# Fitting a minibinder to a helix-turn-helix protein

A phenylalanine, flanked by an arginine and a serine, marks the start of a helix in our target, an HTH hxlR-type domain-containing protein from Bacteroidota. The site also includes a lysine-bearing helix and a pair of strands joined by a loop containing prolines.

Target sequence: MLSIKDALEAVEGRWKLLILYSLCSGPKRFSEIGREVAGITDKTLAKELKALQANKLIKRDVYDTSPPTVEYTITKHGRSLNKVLYELWNWGLAHRKEVIGK

Starting binder, 82 residues: QLYEVKFELDENDNDGILRVGDREVRIIDGIPAALEDPEFWKLLKKNNPEVAKEIAKLAYVYDDEEEQKKILKRIAEIVKSQ

The two are predicted to dock like this:
Amino acid sequence: MLSIKDALEAVEGRWKLLILYSLCSGPKRFSEIGREVAGITDKTLAKELKALQANKLIKRDVYDTSPPTVEYTITKHGRSLNKVLYELWNWGLAHRKEVIGK
Amino acid sequence: QLYEVKFELDENDNDGILRVGDREVRIIDGIPAALEDPEFWKLLKKNNPEVAKEIAKLAYVYDDEEEQKKILKRIAEIVKSQ
């Protein structure tokens, strides 16, 4: 039970898995993530990125350009969730059919 | 200088709105969004390079809320003095 609790705390909520999915195609800047995750506010995105970084699912890099460039990258640990996401997606399709018949 | 630079700090002193002419960007927790608009960045540097310098510092203090607040308050002071 503790292992499942830890997994839920790392990825819970509407946004964390969607953000990770956006980053699977490569490193992105803050505004790029915001455009790909429909409906997220900038304030929420900033909070979620901090949480994902604290759980080592993404990393934040700052480059000394003018202006400084900030990029977010999914880590190997973050990518290890791909199989979990796929199984959740499949279960969700079956669940929707069970509940609403579609 | 074509435009006055304006800055509004929010109630909890960690977010703000930066304006140059009719363009604006929101600043959230040292937000990279202001740094990601190259046309806004050019306008900001042209119209108030000291504010641009302070904005750039925010990229490096991501985990220090108190330093973020100090930088935002300094931006407000610079704007008031110009």

All structures and binding outcomes here are computed predictions, with no affinity measurements behind them. Every replacement is made in the binder, and each mutant is compared with the working design, the best one so far.

## 1. Y62I

The binder's loop residue Y62 lies against target K50, Q53 and R60, and hydrogen-bonds to the K50 backbone. With Y62I, the binder should bind about as avidly as the working design, which stays unchanged.

Isoleucine keeps only the packing against K50 and R60, suggesting that the ring is dispensable. A new salt bridge from binder D13 to target K43 may compensate.

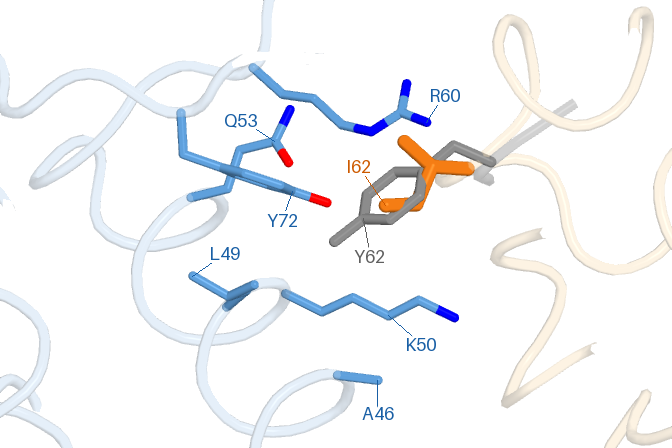
Y62I near target K50, Q53 and R60, with the old side chain gray, the new one orange and target residues blue. These views use one predicted model apiece and draw its polar contacts as dashes; the text counts only contacts that most of the models share.

## 2. E36S

Binder E36, in a loop, touches target R29 and F30 and hydrogen-bonds to S31 and the backbone of F30 and S31. E36S is predicted to weaken binding and is dropped.

The mutant cannot be placed reliably on the target. The first turn of a helix has free backbone NH groups that suit a carboxylate, and neutral serine is probably a poor substitute.

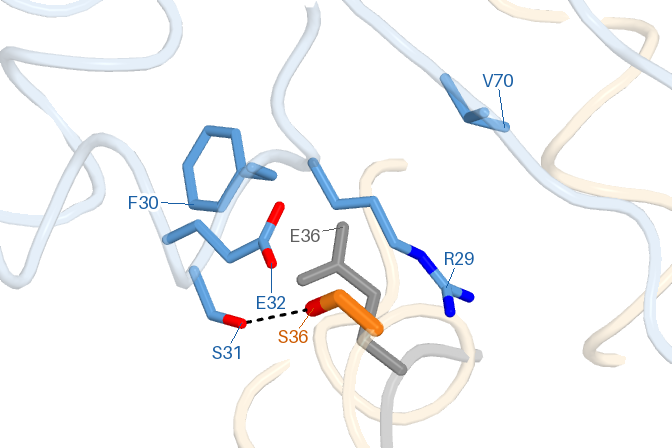
E36S beside target R29, F30 and S31.

## 3. E36W and Y60S

E36W changes the same glutamate, while Y60S replaces a second-helix tyrosine that rests on target V62 and P68 and hydrogen-bonds to D64. Predicted binding is sharply down, and neither is kept.

Again, no trustworthy pose emerges. Losing either the carboxylate or the tyrosine's broad surface could be responsible.

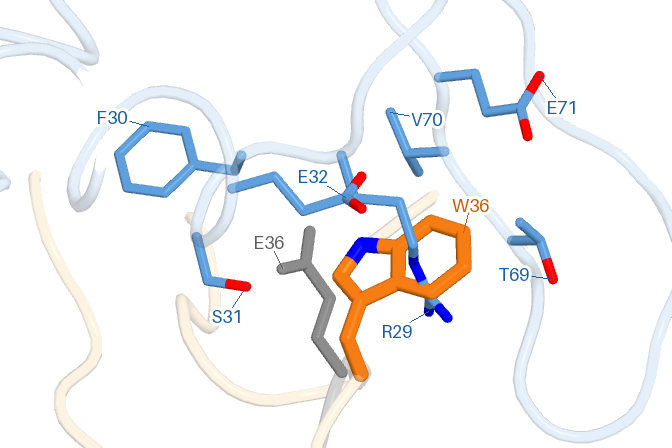
E36W near target R29, F30 and S31, with the mutant laid onto the earlier design's pose.

## 4. E36D

E36D shortens the side chain facing target F30 and S31 by one carbon. This binder should bind more avidly, and it becomes the working design.

Aspartate preserves the hydrogen bonds and forms a salt bridge with target R29, while binder I28 gains contact with target A46. The shorter arm probably seats the charge more snugly at the helix start.

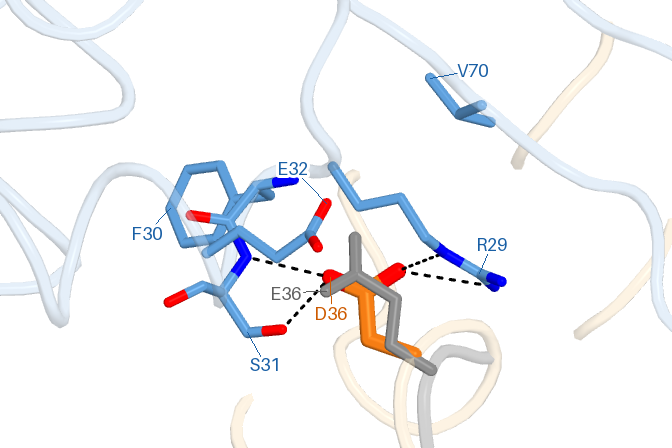
E36D beside target R29, F30 and S31.

## 5. A56S

A56, in the binder's second helix, touches target P68. A56S has essentially no predicted effect on binding, so alanine stays.

Serine makes the same contact and is apparently small enough to fit.

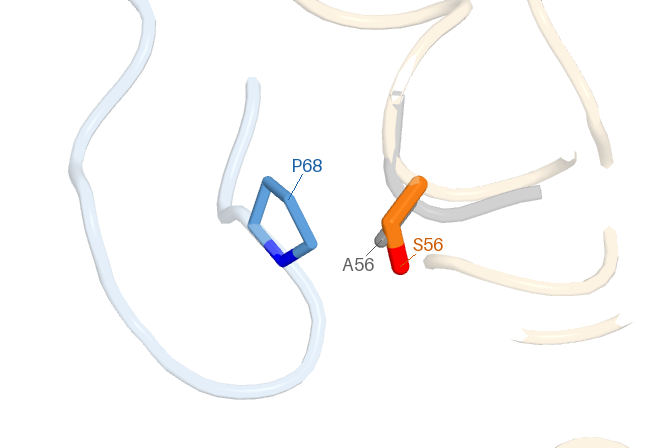
A56S next to target P68.

## 6. R26K

R26, on the binder's third strand, has no lasting contact with the target. With R26K, predicted binding is about flat, and the replacement is not adopted.

Lysine makes no steady contact either. Elsewhere, binder D29 pairs with target K43, while I28 and D36 lose some contact, with little net consequence.

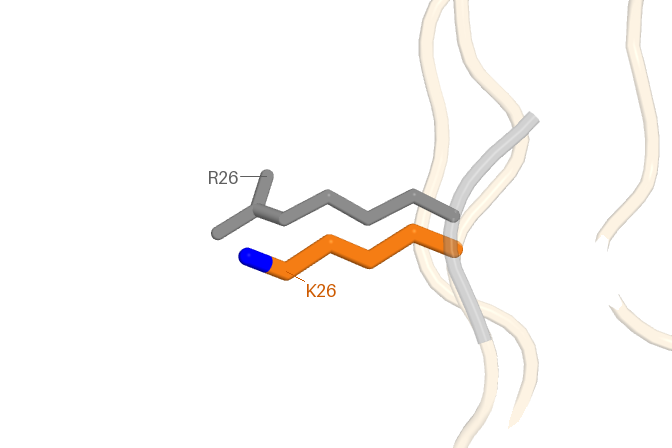
R26K, with no target residue close enough to draw.

## 7. W41Y and Y62D

W41Y changes a first-helix residue resting on target P67, and Y62D replaces the tyrosine against K50 and R60. The mutant should bind more avidly than the working design, and both replacements carry forward.

Y41 still meets P67, while D62 hydrogen-bonds to target Q53 and touches R60. An acid plausibly suits this positively charged patch, but this mutant alone cannot divide the credit.

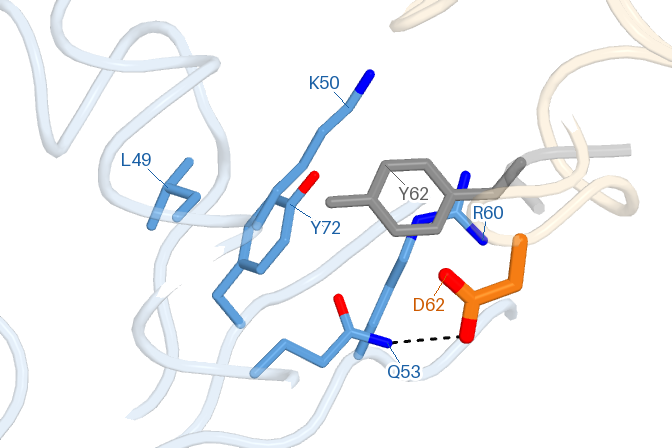
Y62D among target K50, Q53 and R60.

## 8. D13R and D36T

Binder loop residue D13 only grazes target K43, whereas D36 hydrogen-bonds to F30 and S31. Together, D13R and D36T are predicted to weaken binding greatly, and both are discarded.

The binding pose becomes uncertain. Threonine lacks the carboxylate, and arginine may repel K43, so either could contribute.

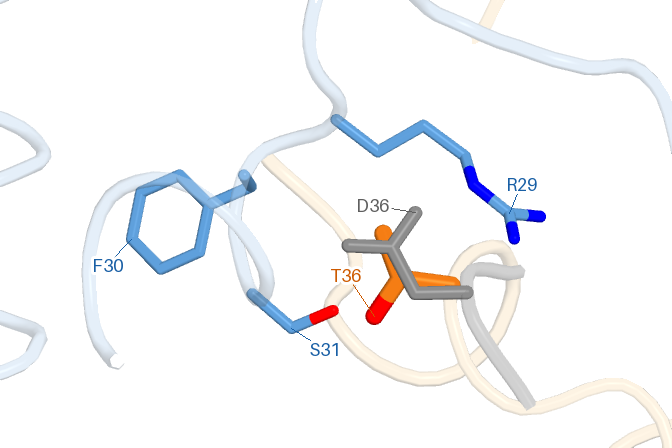
D36T beside target R29, F30 and S31.

## 9. I28K and D36Q

I28K replaces a loop residue nestled against target D42 and K43, and D36Q replaces the aspartate at the helix start. Predicted binding is far down, so the working design stands.

K28 finds no steady partner, Q36 merely brushes F30 and S31, and binder D15 and D29 lose their salt bridges to K43. Two neighboring patches seem to loosen together.

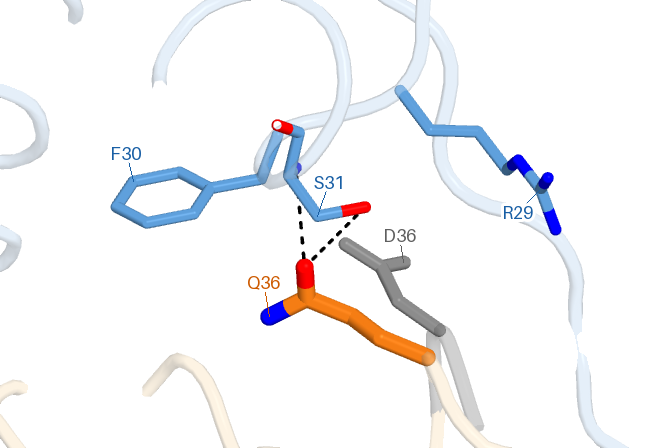
D36Q beside target R29, F30 and S31.

## 10. A33L

Binder A33, in a loop, makes only glancing contact with target S31. With A33L, the binder should bind more avidly, making this the new working design.

Leucine reaches target F30. Covering that aromatic ring with a larger nonpolar side chain is the likely gain.

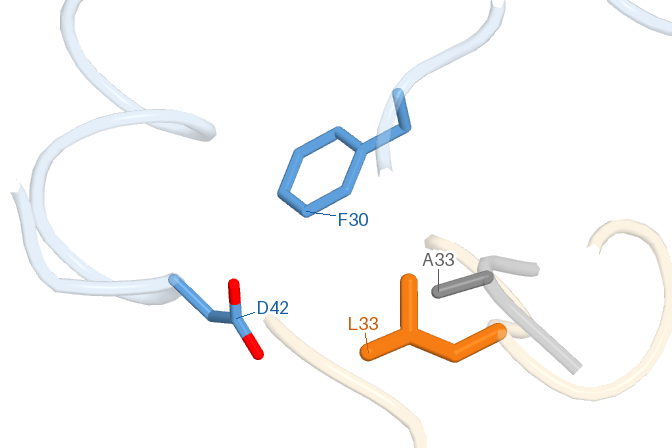
A33L near target F30 and D42.

## 11. D36E and D62Y

These replacements restore the starting residues where binder D36 meets target F30 and S31 and binder D62 meets Q53 and R60. The pair is predicted to weaken binding greatly and is set aside.

E36 forms a salt bridge with R29 but lacks the hydrogen bond to the F30 backbone, and Y62 spreads over K50, Q53 and R60. Binder I31 loses F30, and D63 loses its salt bridge to K50. An R29 salt bridge is apparently not enough to offset these changes.

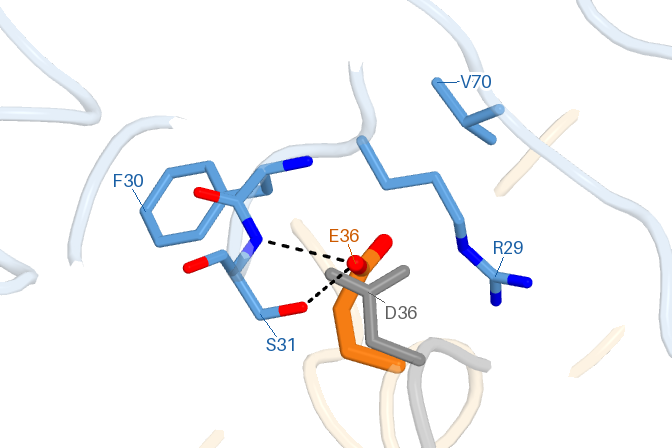
D36E beside target R29, F30 and S31.

## 12. L35E and Y60L

Binder loop residue L35 contacts target P67, and Y60 contacts V62, D64 and P68. With L35E and Y60L, predicted binding falls steeply, and neither is retained.

E35 turns to F30 and S31, while D36 loses part of its hold on S31, as though the acids compete. L60 keeps only V62. Both prolines thus lose a partner, and the two effects cannot be separated.

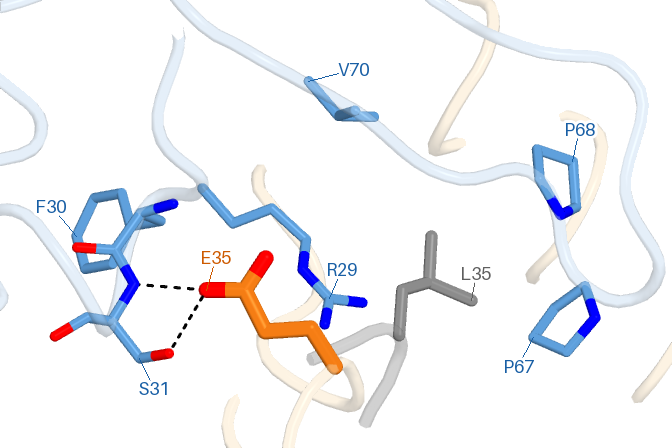
L35E near target R29, F30, S31 and P67.

## 13. D62Y

D62Y alone replaces the aspartate contacting target Q53 and R60. This binder should bind less avidly than the working design, so aspartate stays.

Tyrosine still reaches both residues, but binder D63 loses its salt bridge to K50. Aspartate therefore seems useful in itself, perhaps through its charge and by helping position D63. The larger drop in mutant 11 suggests that D36E carries its own cost.

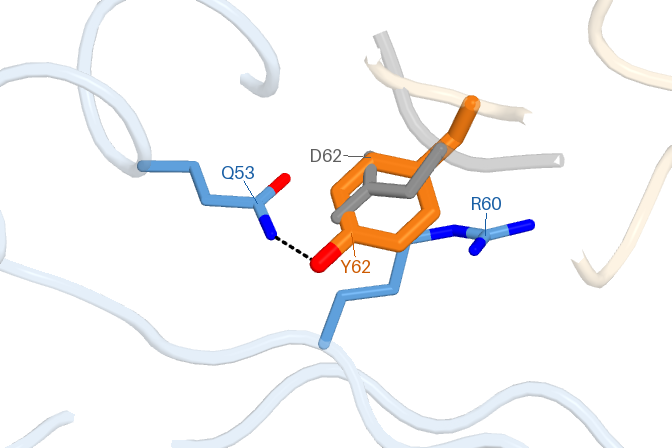
D62Y beside target Q53 and R60.

## 14. D15K

D15, on the binder's second strand, forms a salt bridge with target K43. D15K is predicted to weaken binding and is not kept.

Two positive charges now sit close together, and their repulsion probably explains the drop. Binder I28 also loses K43, and D63 loses its salt bridge to K50.

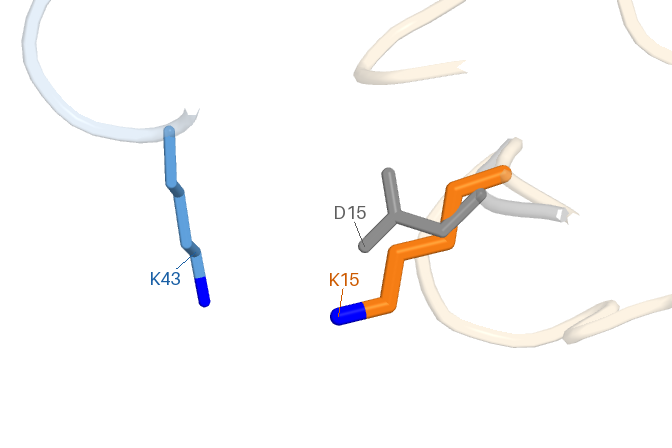
D15K next to target K43.

## 15. D29P

Binder loop residue D29 lightly brushes target K43 and A46. With D29P, predicted binding is far down, and the working design is unchanged.

Proline makes no steady contact, and distant interactions rearrange: binder D62 trades Q53 for new bonds to K50 and R60, A59 leaves P68, and D63 loses its salt bridge. The faint original contacts hardly explain this, so proline may be distorting the loop.

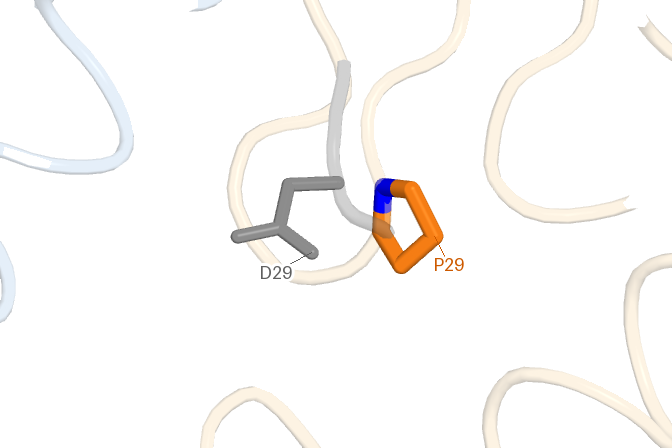
D29P, with the old binder laid onto the new pose and no target residue close enough to draw.

## 16. A56L

A56L enlarges the binder's helix residue facing target P68. The mutant should bind much less avidly, and it is dropped.

Leucine still touches P68, but binder A59 no longer does. Since serine is tolerated here, bulk probably wedges the surfaces apart.

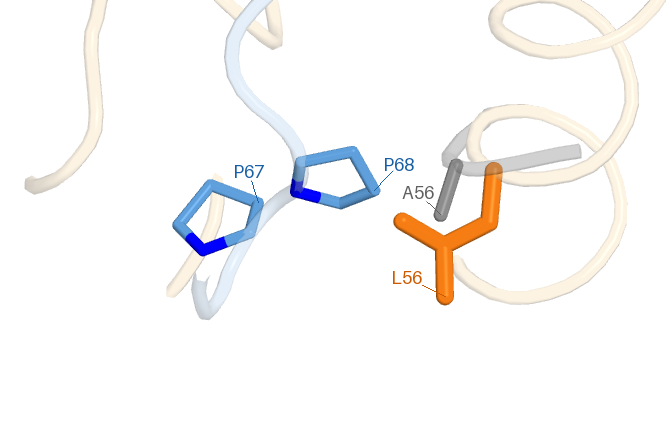
A56L beside target P67 and P68.

## What this target wants from a binder

The best design is mutant 10, which carries A33L, E36D, W41Y and Y62D and is predicted to bind far better than the starting binder.

Final sequence: QLYEVKFELDENDNDGILRVGDREVRIIDGIPLALDDPEFYKLLKKNNPEVAKEIAKLAYVDDDEEEQKKILKRIAEIVKSQ

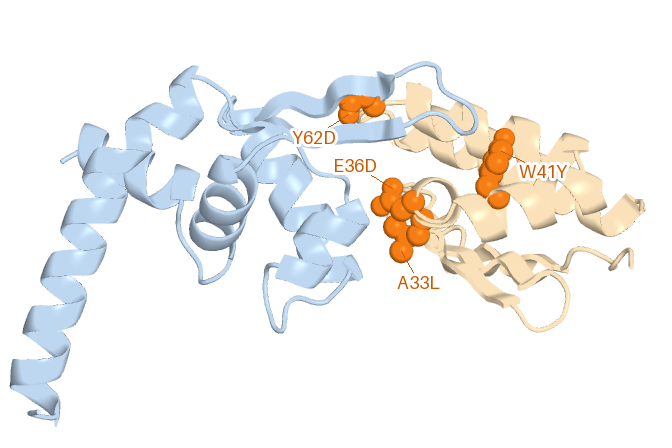
The final complex, with the target pale blue, the binder pale orange and side chains that differ from the start as orange spheres.

At the start of the target's F30–S31 helix, the predictions favor a short acid, binder D36, with nonpolar I31 and L33 against the F30 ring. Glutamate fares worse at 36, as does every mutant with a neutral residue there, though most of those carry a second replacement.

They also favor acids facing the target's basic residues: binder D15 at K43, D63 at K50, and D62 near Q53 and R60. Binder I28 adds packing against target D42 and K43.

Around target P67 and P68, the favored design offers nonpolar and aromatic surfaces from L35, Y41 and Y60, although these are not tested singly. Position 56 needs a small side chain, and nearby A59 touches P68 and hydrogen-bonds through its backbone to target R60.

The predictions argue against a positive charge at binder position 15, proline at 29, bulk at 56, and losing the carboxylate at 36.